The target is the archaeal ATP-dependent RNA helicase SrmB.

Target sequence: MLRGFTPRLYQETILATAAMKNTLVVLPTGMGKTGVALLLAAQRLSQYPQSKILILAPTKPLAEQHLETFKKALELPEEKFVLFTGEVAPEKRAEIWQTAQIIFSTPQGLENDIIGNKIDISKVSLLVFDEAHRATGDYSYVFLAKQYQRKADWPRILALTASPGSDTTTIEEVCNNLGIEAVEIRTEKDPDVEPYVQPIDIEWKKVELPEEFKKVQRLLQQCIKSKIEQLKQYGIKGTFLSK

Starting minibinder sequence: QERWKQVNEPRDNEFEVKVISTKPSVGWALIRVTHRKTGSLDYPEVKKGDPPVRIPGSNVGMELVKISEDELVLRLIDLKTGESETRVFRRVRQ

A model of the two together, with the target as the first chain:
């Protein structure tokens, strides 16, 4: 199903977790978060060939970028890929939904369509949240995740972010809101990532990224430890989840 | 990362098969399948007792026959003819 795509070791290692559990993936910008979504989409379509894949991004340009990446890599007819934005009328979205297989959308219109019973998400086998750190308060991601988990026949959530926030309470809120069961974190220094890191020649960018990323990494490691402790009362072994 | 090596020779080499991850306690594995002529990739999950999972774009099904800490056996079945072969994997330990 995937063609012209060479998976990186860390993308396949993350896939092993994400195939079994709702997973938050934290990867630096440019380290192929979309590639993880692409691998998991192919995996879900192998299991559920007639199912739908729903990829959410907060803005039209981000959703379009994901659409272009998926169209190039997935061996599906071009008409199976659709983009929903606020500019598409609700009645038109409901019509297109019937035959679409891979849907890229901003979240707000989709929330309204579900409230109005215009689309049925029960056959979505993968729901992807790009910029998952936005899943707080009353942002549309929160509603969509809750409805999806209630209605889906074959639920799987993948949450992607480069910057999940600096506050432990906020990170826990995101994980709870999206139903996250596992967290996969990679930095440029991780053994399965290090072979794929390219030298960055722009000093301004290097200084800014390392410090902010280190703060985020520390907070997420604390969050993972807290979630692993909570999960231990259900018999889940923490040693293998810490990767 | 888990390491598995196929220890038998396949009769038909249409697909390269790699074991990505296993959970023997629940009879589960994640497999990478590569179509050798096209380079097309698929990532079926297989569970013991489940019917064969069809490899997209083919008439071949894949099923998990056996899984333990040290051995994994897959069956590749031509869903049209019923002909099958097994692929036997042993865990490589460091």
């Amino acid at each position: 199903m995937l063609r012209g795509f060479t998976p990186r070791l860390y993308q396949e290692t993350i896939l092993a977790t994400a195939a079994m559990k709702n997973t938050l993936v934290v990867l630096p910008t440019g380290m192929g978060k979309t590639g993880v979504a692409l691998l998991l989409a192919a995996q879900r379509l192998s299991q559920y060939p007639q199912s739908k894949i729903l990829i959410l991004a907060p803005t039209k340009p981000l959703a379009e970028q994901h659409l272009e990446t998926f169209k190039k890599a997935l061996e599906l007819p071009e008409e199976k890929f659709v983009l929903f934005t606020g500019e598409v009328a609700p009645e038109k979205r409901a019509e297109i939904w019937q035959t679409a297989q891979i849907i890229f959308s901003t979240p707000q219109g989709l929330e309204n369509d579900i409230i109005g019973n215009k689309i049925d998400i029960s056959k979505v086998s993968l729901l992807v949240f790009d910029e998952a750190h936005r899943a707080t308060g009353d942002y549309s991601y929160v509603f969509l995740a809750k409805q999806y988990q209630r209605k889906a026949d074959w639920p799987r959530i993948l949450a992607l972010t480069a910057s999940p926030g600096s506050d432990t309470t906020t990170i826990e809120e995101v994980c709870n809101n999206l139903g996250i069961e596992a967290v996969e974190i990679r930095t440029e220094k991780d053994p399965d990532v290090e072979p794929y890191v390219q030298p960055i020649d722009i000093e301004w960018k290097k200084v800014e990224l390392p410090e902010e990323f280190k703060k985020v990494q520390r907070l997420l490691q604390q969050c993972i430890k807290s979630k692993i402790e909570q999960l231990k009362q259900y018999g889940i072994k923490g040693t293998f989840l810490s990767k | 990362q888990e390491r598995w090596k196929q220890v038998n020779e396949p009769r038909d080499n249409e697909f390269e098969v790699k074991v990505i991850s296993t959970k023997p306690s629940v009879g589960w594995a994640l497999i990478r399948v590569t179509h050798r002529k096209t380079g097309s990739l698929d990532y079926p999950e297989v569970k013991k007792g489940d019917p064969p999972v069809r490899i997209p774009g083919s008439n071949v099904g894949m099923e998990l026959v056996k899984i333990s800490e040290d051995e994994l056996v897959l069956r590749l079945i031509d869903l049209k003819t019923g002909e099958s072969e097994t692929r036997v994997f042993r865990r490589v330990r460091q």

All structures, and all judgments of whether binding rises, falls or holds, are computed rather than measured.

## Round 1: Tyr43Leu

Binder Tyr43, on strand 4, hydrogen-bonds to target Glu12 and packs against Glu12, Leu15, Leu39 and Gln43. With Tyr43Leu, the binder is predicted to bind far less tightly, and the starting design remains the incumbent. No reliable pose emerges. Leucine lacks both the broad ring and the hydroxyl, so it probably cannot replace tyrosine's combination of packing and hydrogen bonding.

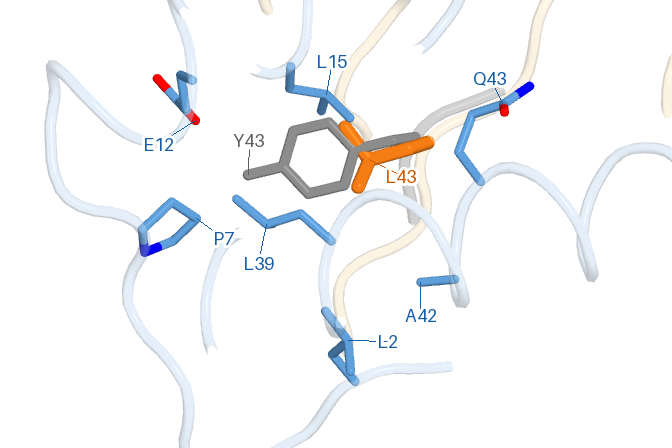
Tyr43Leu near target Glu12, Leu15, Leu39 and Gln43, with the old side chain gray, the new one orange and target residues blue. Dashes in these pictures mark polar contacts in a single prediction; the description keeps to bonds found in a majority of the models.

## Round 2: Arg32Lys and Pro44Tyr

Binder Arg32, on strand 3, forms a salt bridge with target Glu12, while Pro44, on strand 4, grazes target Ser46 and Gln47. Together the substitutions do essentially nothing to predicted binding, and the incumbent stays. Lys32 keeps the salt bridge, Tyr44 packs against Ser46, and new contacts elsewhere bring no net benefit. Lysine may suffice because it preserves the charge, but the two effects cannot be separated.

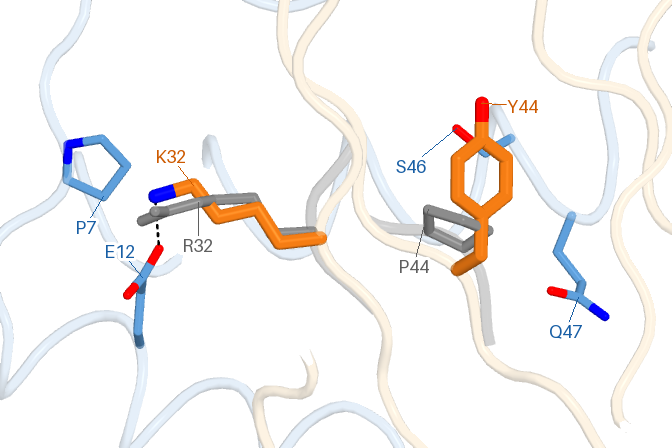
Arg32Lys and Pro44Tyr with target Pro7, Glu12, Ser46 and Gln47.

## Round 3: Pro10Ala and Gly27Asp

Neither binder Pro10, in a loop, nor Gly27, on strand 3, makes steady contact with the target. Predicted affinity improves with the pair, and this variant becomes the incumbent. The new residues also lack steady target contacts, so the interface does not explain the gain, and neither substitution can be credited alone.

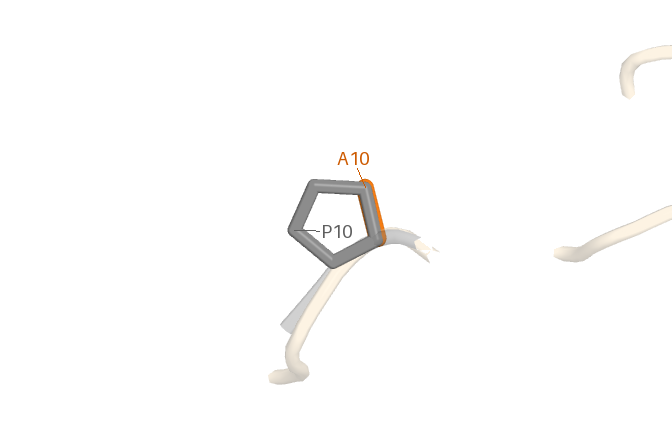
Pro10Ala, with the old binder superimposed on the new pose and no target residue near enough to draw.

## Round 4: Pro44Leu

Binder Pro44 lies only lightly against target Ser46 and Gln47. Pro44Leu likely makes a tighter binder and is carried forward. Leu44 merely brushes Ser46, and neighboring binder Glu45 loses its packing and backbone hydrogen bond with target Gln47. The contacts therefore do not account for the improvement. Leucine may suit the strand better than proline, although tyrosine here, paired with Arg32Lys, brought no gain.

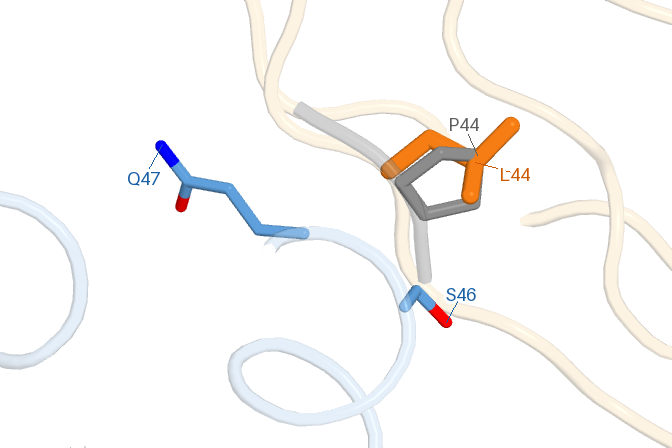
Pro44Leu beside target Ser46 and Gln47.

## Round 5: Gly39Ala

Binder Gly39, on strand 4, has a glancing contact with target Leu2. Bearing Gly39Ala, the binder is expected to bind with about the same strength, so the incumbent stands. Alanine also just skims Leu2, suggesting that the added methyl group finds little to pack against.

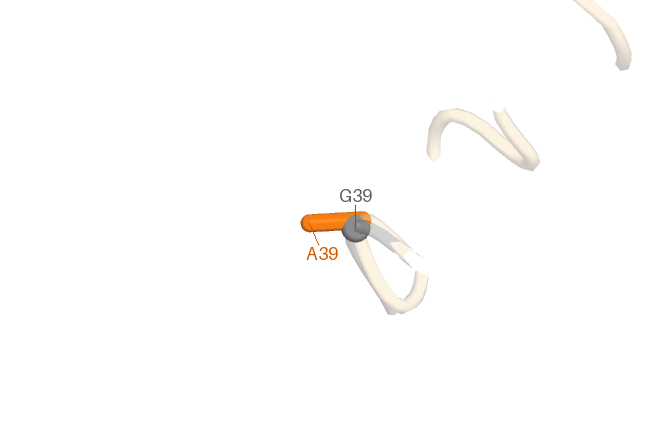
Gly39Ala, with no target residue close enough to be drawn.

## Round 6: Lys23Tyr

Binder Lys23, on strand 2, packs against target Met20. The modelled interface after Lys23Tyr is plausibly less stable, and lysine is retained. Tyrosine still packs against Met20, so no lost contact explains the decline. A flexible lysine chain may fit this helix surface more easily than a rigid ring.

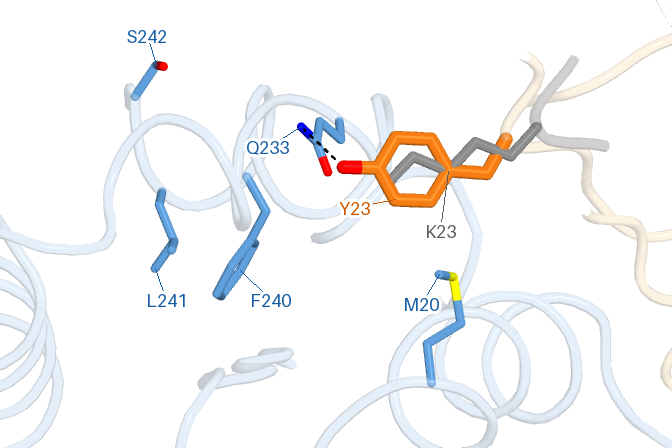
Lys23Tyr with target Met20, Gln233, Phe240, Leu241 and Ser242.

## Round 7: Ser21Asn

Binder Ser21, on strand 2, only just reaches target Ala16. With Ser21Asn, the binder is predicted to bind less tightly, and the substitution is dropped. Asn21 packs against Ala16, and binder Lys18 gains a salt bridge to target Glu12. However, binder Thr38 loses its backbone hydrogen bond to target Arg3, and binder Pro56 loses its packing on target Ser46. Accommodating asparagine may disturb these other contacts.

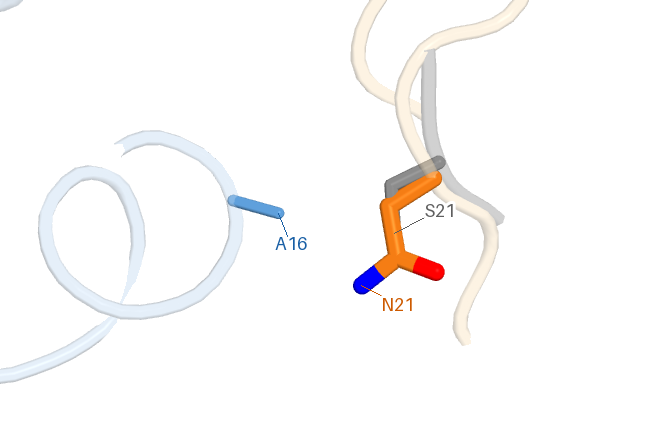
Ser21Asn opposite target Ala16.

## Round 8: Ile20Val

Binder Ile20, on strand 2, packs against target Glu12. Ile20Val has essentially no effect on computed binding and is not adopted. Valine keeps the packing, and the salt bridge from binder Lys18 to Glu12 appears again. Isoleucine's extra carbon seems dispensable.

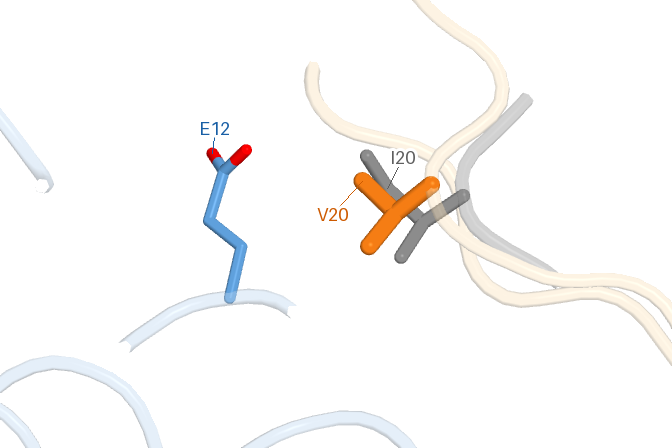
Ile20Val against target Glu12.

## Round 9: Ser21Glu

This substitution again replaces the binder serine that grazes target Ala16. Predicted affinity is maintained, and the incumbent keeps its place. Glu21 packs against Ala16 without the losses seen with asparagine. Glutamate branches one carbon farther from the backbone, which may let its bulky end turn away from the target helix.

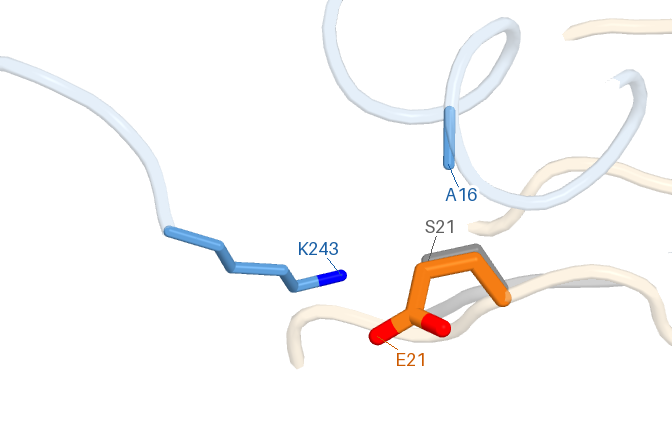
Ser21Glu with target Ala16 and Lys243.

## Round 10: Gln1Ile

Binder Gln1, in the terminal loop, packs against target Leu9. Gln1Ile likely makes the binder neither tighter nor looser, and glutamine stays. Although hydrophobic, isoleucine makes only slight contact with Leu9, perhaps because a chain end is too mobile to hold it there.

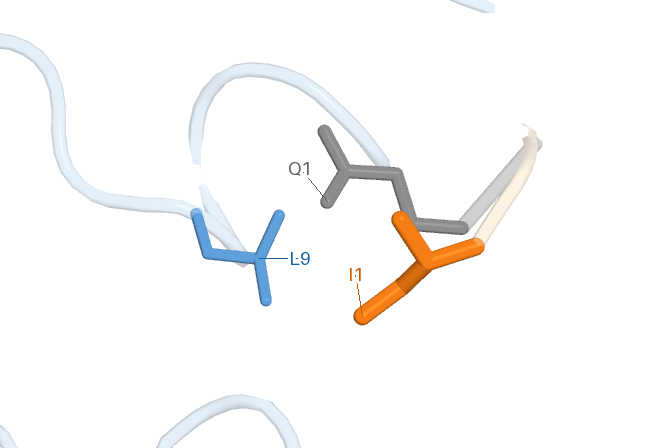
Gln1Ile near target Leu9.

## Round 11: Gln1Arg and Ser40Pro

Binder Gln1 rests on target Leu9, while Ser40, on strand 4, hydrogen-bonds to target Glu75 and the backbone of target Met1. Bearing both substitutions, the binder is expected to bind less strongly, and the pair is discarded. Arg1 only brushes Leu9. Pro40 packs against Met1 but loses both hydrogen bonds, and renewed contacts from binder Glu45 and Val53 to target Gln47 do not compensate. Proline, with no hydroxyl or backbone amide hydrogen, is the likelier cause, though it is not tested alone.

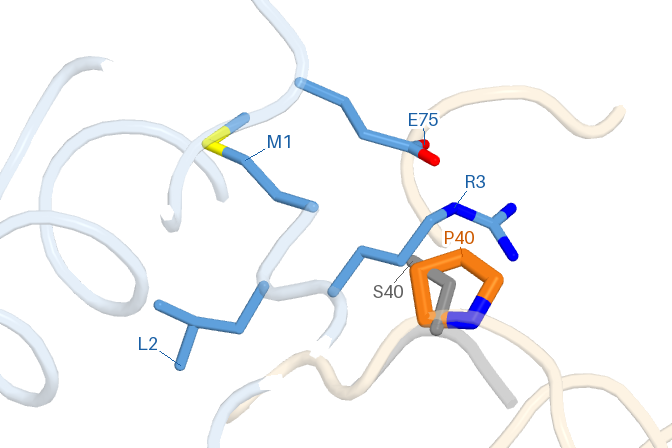
Ser40Pro with target Met1, Leu2, Arg3 and Glu75.

## Round 12: Ser21Leu

In the incumbent, binder Ser21 still makes its light contact with target Ala16. The modelled interface after Ser21Leu looks far less stable, so serine remains. Leucine packs against Ala16, but the backbone hydrogen bond from binder Thr38 to target Arg3 disappears, as it did with asparagine. Both residues branch at the gamma carbon, unlike the tolerated glutamate, which suggests that bulk near the backbone fits poorly here.

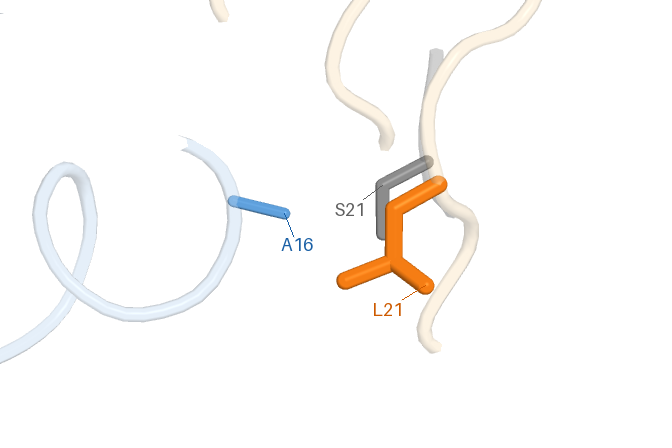
Ser21Leu facing target Ala16.

## Round 13: Glu45Ala

Binder Glu45, on strand 4, now only skims target Ala19, Gln43 and Gln47. With Glu45Ala, the binder is predicted to bind more tightly and becomes the incumbent. Alanine stays in light contact with both glutamines, and binder Trp28 gains packing against target Ala19. Removing a charged side chain with no salt-bridge partner may let the tryptophan settle against the helix.

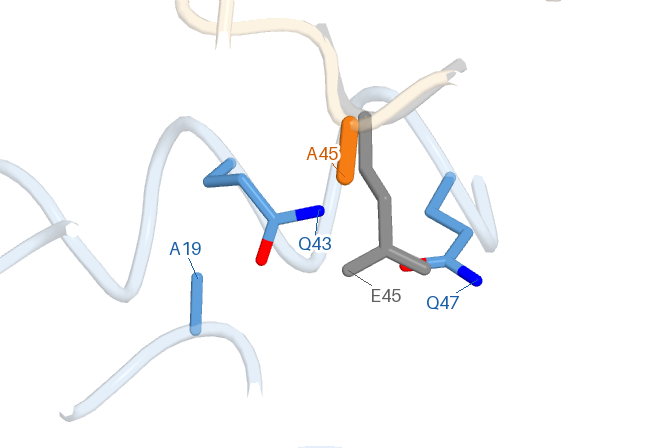
Glu45Ala with target Ala19, Gln43 and Gln47.

## Round 14: Arg32Gln

Binder Arg32 packs against target Glu12 and forms a salt bridge with it. Arg32Gln reduces computed binding and is set aside. Glutamine offers Glu12 only a neutral hydrogen bond, and added packing by binder Gln1 and Leu41, on target Leu9 and Leu2 respectively, does not offset the loss. Since the variant containing Lys32 held level, positive charge is probably what matters.

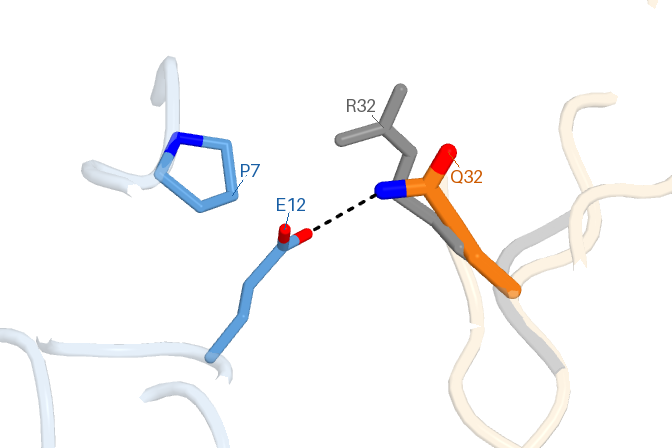
Arg32Gln with target Pro7 and Glu12.

## Round 15: Ile20Leu

Binder Ile20 lies against target Glu12. Predicted affinity is about the same with Ile20Leu, leaving the incumbent in place. Leucine preserves the packing, although the pose shifts and binder Ser40 loses its hydrogen bond to the backbone of target Met1. Taken with the valine result, this suggests that the position accepts several aliphatic shapes.

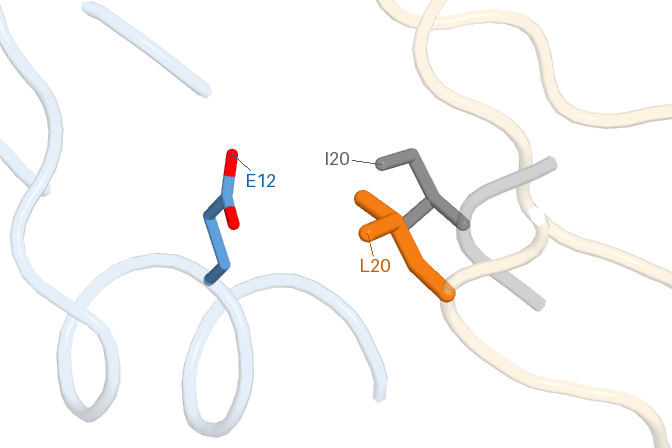
Ile20Leu beside target Glu12.

## Round 16: Gln1Met

In the current incumbent, binder Gln1 grazes target Thr13. Gln1Met likely leaves binding strength unchanged and is not carried forward. Methionine packs against target Leu9, but, as the isoleucine result also suggests, a hydrophobic residue at this chain end seems to add little.

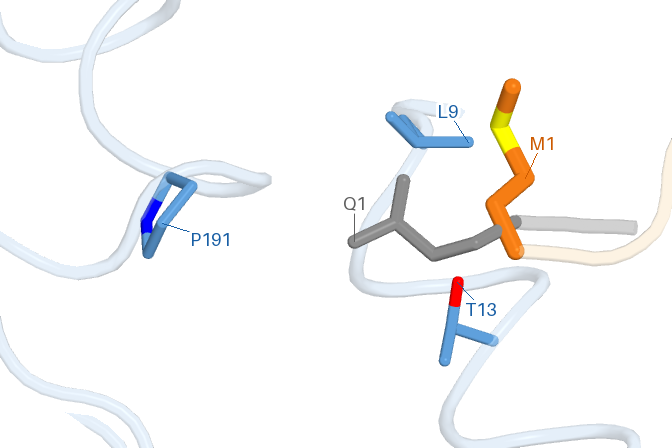
Gln1Met with target Leu9, Thr13 and Pro191.

## The resulting design

The best design is the round 13 variant, carrying Pro10Ala, Gly27Asp, Pro44Leu and Glu45Ala. It is predicted to bind far better than the starting design, with a confidently modelled interface.

Final sequence: QERWKQVNEARDNEFEVKVISTKPSVDWALIRVTHRKTGSLDYLAVKKGDPPVRIPGSNVGMELVKISEDELVLRLIDLKTGESETRVFRRVRQ

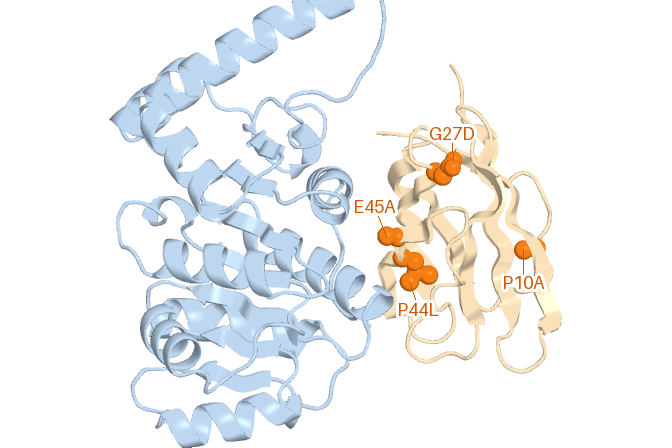
The final complex, with the target pale blue, the binder pale orange and side chains that differ from the start as orange spheres.

## What the target favors

The predictions favor a binder anchored through strand 4. Binder Tyr43 supplies a ring that packs against target Leu2, Glu12, Leu15, Leu39 and Gln43, along with a hydrogen bond to Glu12. Binder Ser40, Leu41 and Asp42 hydrogen-bond to the backbone at the target's amino terminus, and the small, polar Ser40 also reaches target Glu75.

Target Glu12 is best met by a positive charge at binder position 32, with an aliphatic residue at position 20. Binder Leu30, Trp28 and Lys23 provide nonpolar packing along the target helix at Leu15, Ala16, Ala19 and Met20, although the first two were never varied. At the margin, the predictions favor leucine at binder position 44 and alanine at 45, as well as the Ala10 and Asp27 pair away from the interface.

They disfavor leucine at binder position 43, glutamine at 32, tyrosine at 23, asparagine or leucine at 21, and probably proline at 40. Extra packing at the periphery offers little predicted benefit, especially when it costs an established hydrogen bond.